Researcher: The target is an HMA domain-containing protein from Sulfodiicoccus acidiphilus, possibly just one domain of it. The site is mostly a face of strands, bordered by a helix and a loop. The binder is an antibody Fv, numbered sequentially along each chain.

Target sequence: MSEFRAELTVTDVTCDRCARRVEEALKSLEGVREVKVELLPSGRALVSLSLTRELGEDLIREALRNASAGTRHNYTILHYTVVG

Starting design: VH: EVQLQQSGPELVQPGASVKISCKTSGYTSKAPIVHWVKQSHGKSLEWIGGILIIDGETSYKQSFKDKATLTVDKSSSTAYMELNSLTSEDSAVYYCATVFFKYWGQGTLVTVSA VL: DILLTQSPAILSVSPGERVSFSCRASQSVGSRLHWFQQRINGSPRLLIEYASNLASGIPSRFSGSGSGTDFTLTINSVESEDIADYYCQQRSGHLRTFGSGTKLEIK

Modelled complex:
């Protein structure tokens, strides 16, 4: 089966610690091979996922919510983009 | 495949403005962000800023906030950078690049005549 | 801003030699350090991302290592097509910084 790639814009990811939380949370999901997180100005981040299968957006959203739980942050998906 | 096509070279006079374009293609959906980078002759690369395609939100390196204005035409997936009040120090090649800097435009040479 | 210092400014080597490029950050960037090649009249080309991950389509003679503040790009057997300028880039936090560059010359 072909490898999938998903790219997301996520809000309230403001520092390298937030980026590591997101990386760890998404890496733990079944079917995620690689996670890249890049911080942007204004508290947004770009997330690239290499996947072995499709993941539902709701599963990703829940993982992000759990990663921000107990912090001052609320990681939410702003935009979902498919790369080529 | 993903491609970024920039507008052609510009020869402009001091004090003028110039607007250069970067058309993205090859995404299944629209590119999420376009970055702009300056390279003066014989010098390193310098990040100017970026624009989020979905809503036109911009961010700038502080030194470029009064020099550059980034805009986007979402329907054509084209990003623009306008440089104002040009001086000889603005003479450079200007690149656009995609998320994670994997794809780059071919560069646009801006020459500010003496 | 995080400053990236590349050394040396010029490397001059013979074909087939191993060469290493140094990039030092003014503060820790973790592994968020990336390497680009730029041939004369060309656009920058991504070589290595996240310190050590070879970008798609890049020959295996290129490798990267390091974390924190000290990073190295290595070409294990230089070829004539490797004549170029090499830049490091950091993407820690929200700012993007490029190094001053190292020019590779082939004897």
């Amino acid at each position: 089966m072909s490898e999938f790639r998903a790219e997301l814009t996520v809000t309230d990811v403001t520092c390298d610690r937030c980026a590591r939380r997101v990386e760890e949370a998404l890496k733990s999901l079944e079917g995620v091979r690689e996670v890249k997180v890049e911080l942007l100005p204004s508290g947004r981040a770009l997330v690239s996922l290499s996947l072995t299968r499709e993941l539902g957006e709701d599963l990703i959203r829940e993982a992000l919510r759990n990663a921000s739980a107990g912090t001052r942050h609320n990681y939410t998906i702003l935009h979902y983009t498919v790369v080529g | 495949e993903v491609q970024l096509q920039q507008s052609g070279p510009e020869l402009v006079q001091p004090g003028a403005s110039v607007k250069i374009s970067c058309k993205t293609s090859g995404y299944t959906s629209k590119a999420p962000i376009v970055h702009w980078v300056k390279q003066s002759h014989g010098k390193s690369l310098e990040w100017i800023g970026g624009i989020l395609i979905i809503d036109g939100e911009t961010s700038y390196k502080q030194s470029f906030k009064d020099k550059a204005t980034l805009t986007v035409d979402k329907s054509s997936s084209t990003a623009y950078m306008e440089l104002n009040s040009l001086t000889s120090e603005d003479s450079a090649v200007y690149y656009c690049a995609t998320v994670f800097f994997k794809y780059w435009g071919q560069g646009t040479l801006v020459t500010v005549s003496a | 801003d995080i400053l990236l210092t590349q050394s040396p400014a010029i490397l001059s080597v013979s074909p087939g030699e191993r060469v290493s490029f140094s990039c030092r950050a003014s503060q820790s960037v973790g592994s968020r350090l990336h390497w680009f090649q730029q041939r004369i009249n060309g656009s920058p080309r991504l070589l290595i991302e996240y310190a050590s991950n070879l970008a798609s389509g890049i020959p295996s003679r290129f490798s990267g290592s390091g974390s924190g503040t000290d990073f190295t790009l290595t070409i294990n057997s230089v070829e004539s097509e490797d004549i170029a300028d090499y830049y490091c880039q950091q993407r820690s936090g929200h700012l993007r910084t490029f190094g001053s560059g190292t020019k590779l010359e082939i004897k």

Modeller: Every structure and outcome here is a computed prediction, with no assay behind it. Binder residues carry the label heavy or light, and all others are the target's. In the starting model, heavy Phe100 lies across Lys36, Glu38, Leu46 and Ser48, while salt bridges link the binder to Asp16, Glu23, Lys36, Glu38 and Arg44.

Researcher: The first mutant is heavy A31I + light G93T. The alanine has no stable contact, and the glycine only grazes Leu39.

Modeller: It scores above the start and becomes the current lead. Neither position gains a firm contact, though heavy Ser29 now meets Val83, heavy Val99 meets Glu38, and light Tyr50 loses its hydrogen bond to Glu38. The contacts don't clearly explain the gain.

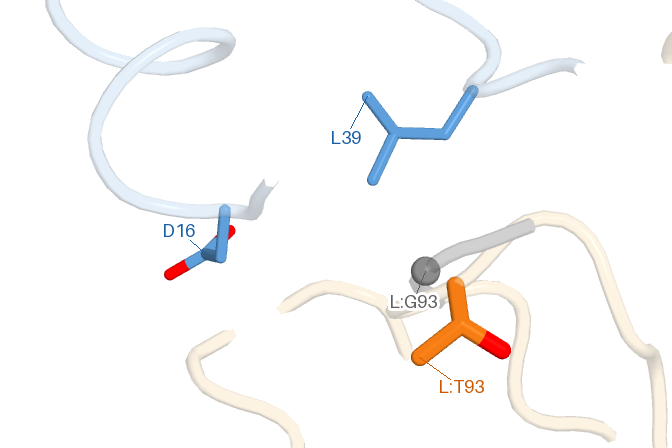
Light G93T near target Asp16 and Leu39, with the old side chain gray, the new one orange and target residues blue. Throughout, dashed lines are the polar contacts of just the one model drawn; the description keeps to bonds found in a majority of the models.

Researcher: What about heavy I33V + light G30S? The isoleucine rests against Leu40, and the glycine skims Asp16.

Modeller: It ranks level with the current lead, which stays. Valine keeps the Leu40 contact and serine hydrogen-bonds to Asp16. An exposed hydrogen bond may gain little over bonding to water.

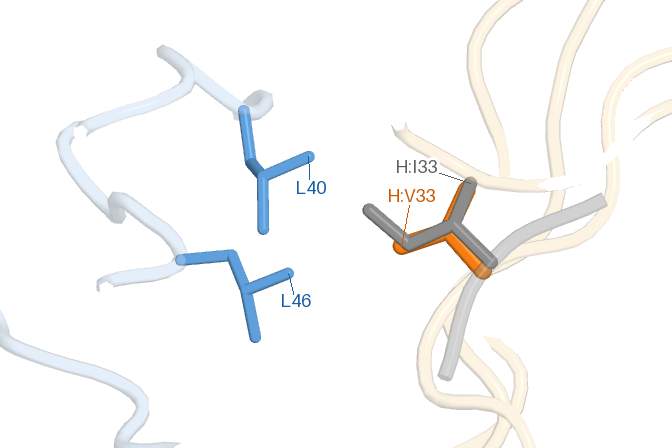
Heavy I33V with target Leu40 and Leu46.

Researcher: Next is light H94E + R96Y. The histidine lies against Leu40 and Pro41. The arginine forms a salt bridge with Glu38 and a hydrogen bond to the Leu39 backbone.

Modeller: This is predicted to impair binding. Glutamate keeps Pro41 and bonds to the Ser42 backbone, but leaves Leu40. Tyrosine hydrogen-bonds to both of the arginine's partners, yet cannot balance the charge of Glu38. Either loss could matter.

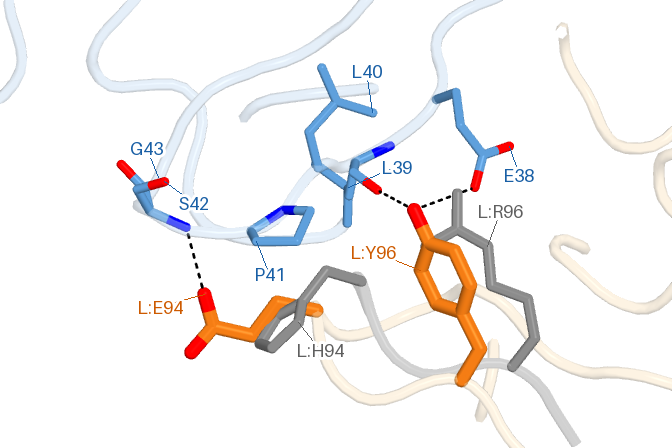
Light H94E + R96Y beside target Glu38, Leu39, Leu40, Pro41 and Ser42.

Researcher: And heavy S59N + light R32Q? The serine touches Pro41. The arginine bridges Asp16 and Glu23 and bonds to the Val37 backbone.

Modeller: It ranks far worse, and the model cannot place the binder reliably. Removing a positive charge between two acidic residues is the likelier cause, although the heavy mutation may contribute.

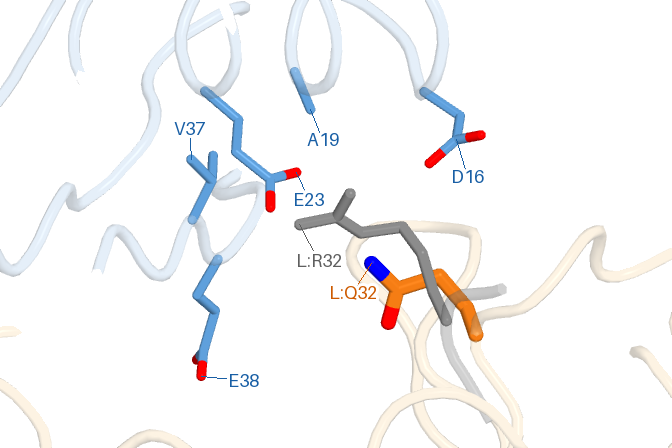
Light R32Q with target Asp16, Glu23 and Val37.

Researcher: Consider heavy I54V + heavy E57F + light H94Y. The isoleucine contacts His79, the glutamate binds Ser42 and Arg44, and the histidine meets Leu40 and Pro41.

Modeller: Together they are expected to reduce affinity. Valine and tyrosine preserve the old contacts, but phenylalanine finds no lasting partner. Giving up a hydrogen bond and a salt bridge for nothing may be the cost.

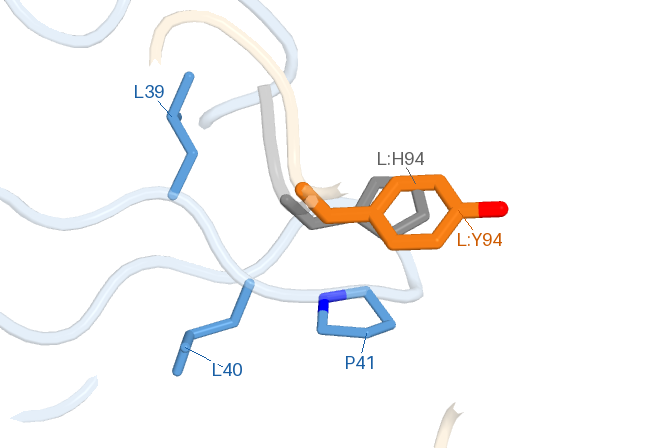
Light H94Y near target Leu39, Leu40 and Pro41.

Researcher: How about heavy I54V + heavy V99F + light S92Y? Beforehand, heavy Ile54 touches His79, heavy Val99 touches Glu38 and Leu46, and light Ser92 brushes Asp16 and Leu39.

Modeller: This mutant scores above the current lead and replaces it. Heavy Val54 retains His79, phenylalanine reaches Arg5, and tyrosine settles against Asp16. The rings plausibly cover surface that the smaller residues cannot reach, though neither is tested alone.

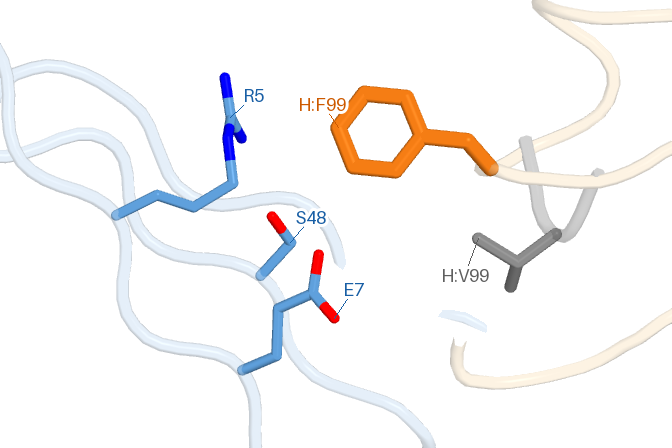
Heavy V99F, with the old binder overlaid on the new pose, near target Arg5, Glu7 and Ser48.

Researcher: Now heavy I33V + E57L. The isoleucine here only skirts Leu40 and Leu46, while the glutamate still hydrogen-bonds to Ser42 and pairs with Arg44.

Modeller: The pair is predicted to improve binding and is carried forward. Valine nestles against both target leucines, and heavy Leu57 lies along Pro41 and Arg44. Snug nonpolar contact may outweigh an exposed salt bridge, particularly as heavy Asp55 already pairs with Arg44.

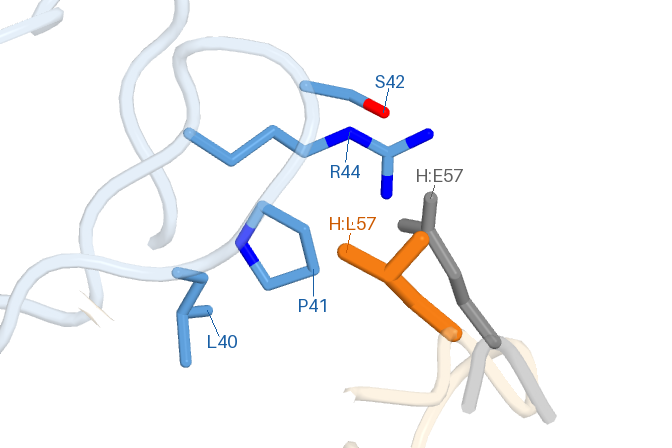
Heavy E57L with target Pro41, Ser42 and Arg44.

Researcher: Take heavy L52N + light R32E. The leucine sits against Thr9 and Leu40, and the arginine holds Asp16, Glu23 and the Val37 backbone.

Modeller: It scores far below the current lead, with no trustworthy binding arrangement. Glutamate would be repelled by the two acids, and asparagine would put a polar group beside Leu40. Both mutants lacking light Arg32 lose a reliable pose, which suggests it is an anchor.

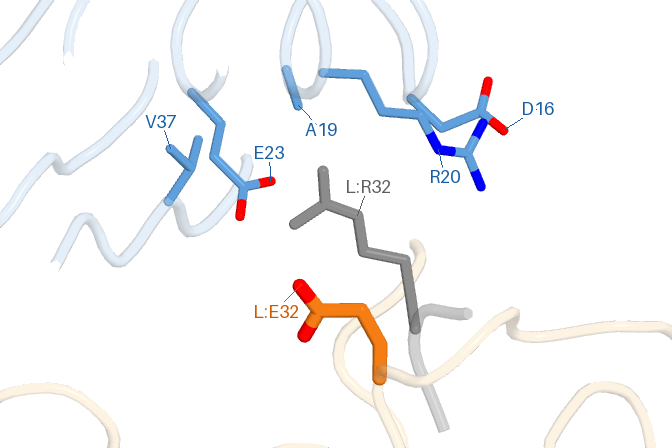
Light R32E among target Asp16, Arg20, Glu23 and Val37.

Researcher: What happens with heavy L57F + light E49Q? The leucine covers Pro41 and Arg44, and the glutamate pairs with Lys36.

Modeller: Affinity is expected to fall sharply. Phenylalanine contacts Pro41 and Ser42 but leaves Arg44, while glutamine hardly reaches Glu34 or Lys36. Heavy Asp55 also slips off His79. A lost salt bridge and a poorly fitting ring could both contribute.

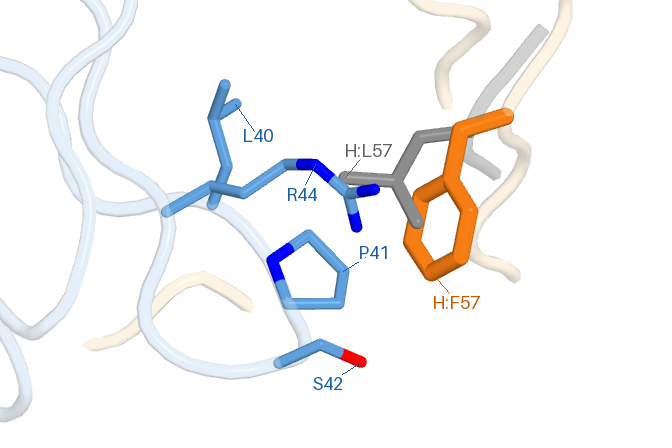
Heavy L57F beside target Pro41, Ser42 and Arg44.

Researcher: Then heavy H35K + light Y92N? The histidine hydrogen-bonds to Glu38, and the tyrosine leans on Asp16.

Modeller: That ranks far worse. Lysine does form a salt bridge with Glu38, but asparagine makes only faint contact with Asp16 and Leu39, and heavy Val33 loses Leu46. The new charge may be costly to bury, and the missing ring probably leaves surface uncovered.

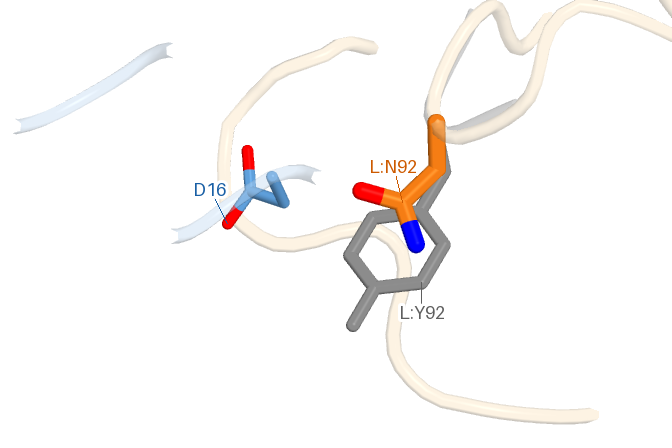
Light Y92N near target Asp16.

Researcher: Next, heavy F99Q + F100K. The first ring contacts Arg5, and the second spans Lys36, Glu38, Leu46 and Ser48.

Modeller: The mutant is predicted to impair binding severely. Glutamine meets Leu46, lysine scarcely contacts Glu38 or Leu46, and the whole binder shifts. Flexible polar side chains seem poor substitutes for broad rings on this strand face.

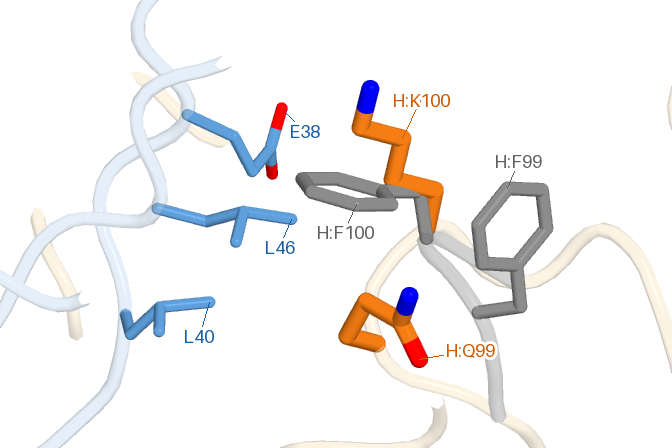
Heavy F99Q + F100K, with the old binder overlaid on the new pose, near target Glu38, Leu40 and Leu46.

Researcher: And heavy T28Y + P32Y? The threonine grazes Val83, and the proline has no consistent contact.

Modeller: It ranks better and takes over as the current lead. Heavy Tyr28 has no steady partner and heavy Tyr32 just brushes Leu46, but heavy Ile31 gains contact with Leu8. The benefit may be indirect, perhaps through a change in the loop's shape once proline is gone.

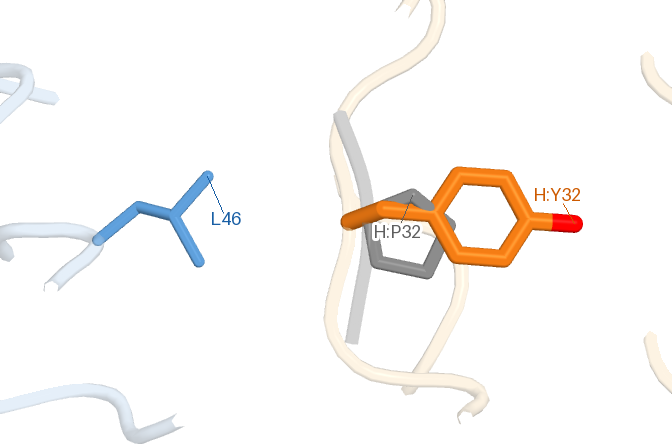
Heavy P32Y beside target Leu46.

Researcher: What of heavy L57W + heavy F99M + light E49D? The leucine touches Pro41 and Arg44, and the phenylalanine touches Arg5. The glutamate pairs with Lys36 but lies near the similarly charged Glu34.

Modeller: This scores below the current lead. Tryptophan adds Leu40 to the leucine's contacts, and aspartate keeps Lys36, but methionine loses Arg5. That loss is a plausible cause, though the shorter acid or bulkier ring could also be responsible.

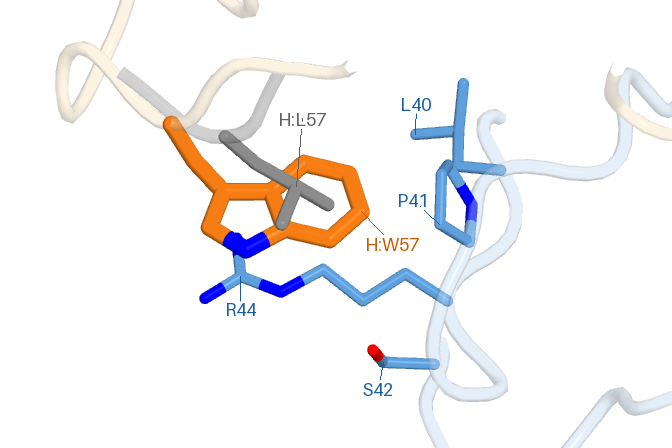
Heavy L57W with target Leu40, Pro41 and Arg44.

Researcher: Now heavy I31D + F101P. The isoleucine lies among Glu7, Leu8, His79, Tyr80 and Thr81, while the phenylalanine lightly touches Glu38.

Modeller: A large reduction in affinity is expected. Aspartate hydrogen-bonds to Thr9, His79 and Thr81, but loses Tyr80 and brings a negative charge near Glu7. Proline makes no stable contact and may distort its loop, since heavy Phe99 loses Arg5.

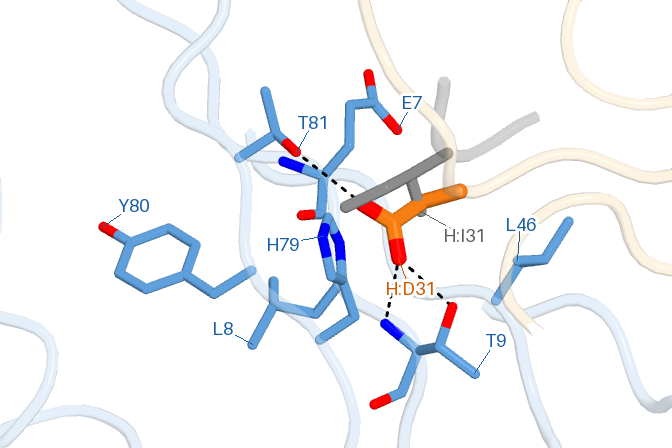
Heavy I31D among target Glu7, Leu8, Thr9, His79, Tyr80 and Thr81.

Researcher: How does heavy D55E + light Y50L fare? The aspartate pairs with Arg44 and touches His79. The tyrosine only skims Glu23, Lys36 and Val37.

Modeller: Predicted binding is essentially unchanged, so the current lead stands. Glutamate preserves both contacts, and leucine makes no steady ones. Either acid appears to serve, and the tyrosine probably contributes little by now.

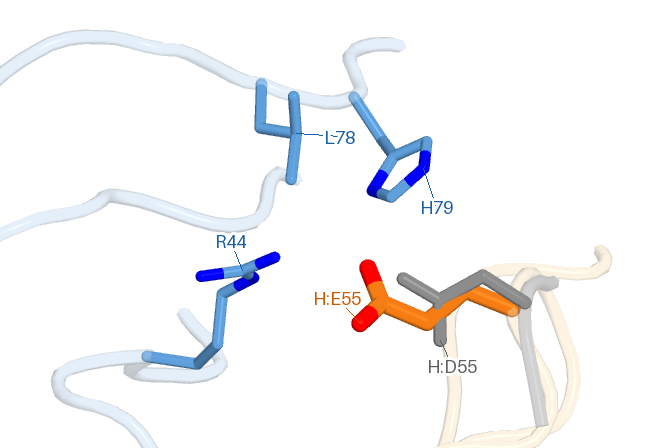
Heavy D55E near target Arg44, Leu78 and His79.

Researcher: And heavy S29E + S59T? The first serine brushes Glu7, Thr81 and Val83, and the second rests on Pro41.

Modeller: They score about the same as the current lead and are not kept. Glutamate bonds to Thr81 and touches Val83, and threonine keeps Pro41. Heavy Tyr27 trades its Glu7 hydrogen bond for contact with Val83, so gains and losses may cancel.

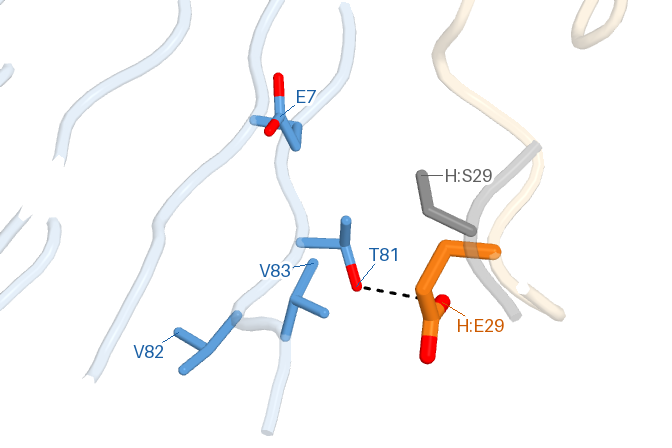
Heavy S29E with target Glu7, Thr81 and Val83.

Researcher: What about heavy I31S + light E49Y? The isoleucine spans Glu7, Leu8 and His79 through Thr81. The glutamate pairs with Lys36, close to Glu34.

Modeller: It ranks worse. Serine retains only Glu7 and Leu8. Tyrosine bonds to Glu34 and touches Lys36, but the salt bridge is gone. Easing the charge repulsion apparently fails to repay those losses.

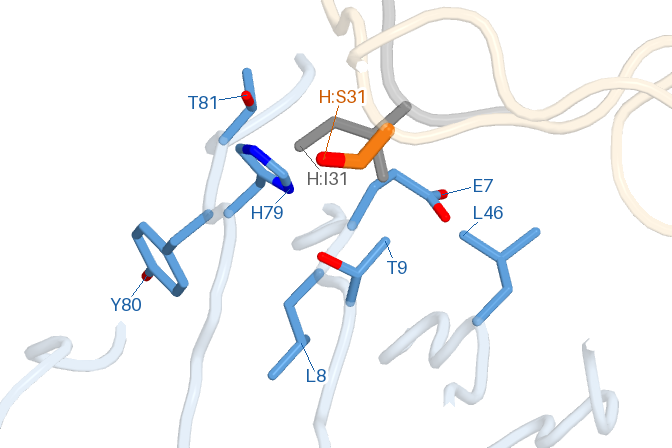
Heavy I31S near target Glu7, Leu8, His79, Tyr80 and Thr81.

Researcher: Which design is best overall?

Modeller: The one carrying heavy T28Y + A31I + P32Y + I33V + I54V + E57L + V99F and light S92Y + G93T. It ranks far better than the start, and its interface is predicted with confidence.

Final design: VH: EVQLQQSGPELVQPGASVKISCKTSGYYSKIYVVHWVKQSHGKSLEWIGGILIVDGLTSYKQSFKDKATLTVDKSSSTAYMELNSLTSEDSAVYYCATFFFKYWGQGTLVTVSA VL: DILLTQSPAILSVSPGERVSFSCRASQSVGSRLHWFQQRINGSPRLLIEYASNLASGIPSRFSGSGSGTDFTLTINSVESEDIADYYCQQRYTHLRTFGSGTKLEIK

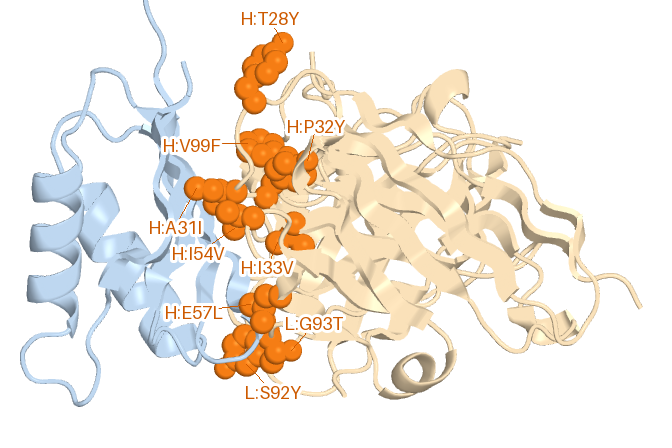
The final complex, with the target pale blue, the binder pale orange and side chains that differ from the start as orange spheres.

Researcher: So what does this target want from a binder?

Modeller: The predictions favor nonpolar cover for the strands, with matched charges around it, although mutations always come in groups and individual roles are inferred. Rings suit heavy 100 over Lys36, Glu38, Leu46 and Ser48, heavy 99 at Arg5, and light 92 at Asp16. Aliphatic side chains suit heavy 31 by Leu8 and Tyr80, heavy 33 and 52 at Leu40, and heavy 57 along Pro41 and Arg44.

For charge, they favor light Arg32 between Asp16 and Glu23, light Arg96 with neutral heavy His35 at Glu38, light Glu49 at Lys36, and either acid at heavy 55 for Arg44. They weigh against removing light Arg32, putting polar residues at heavy 31, 99 or 100, and placing aromatic rings at heavy 57. Extra hydrogen bonds do not appear to make up for lost packing or unpaired charges.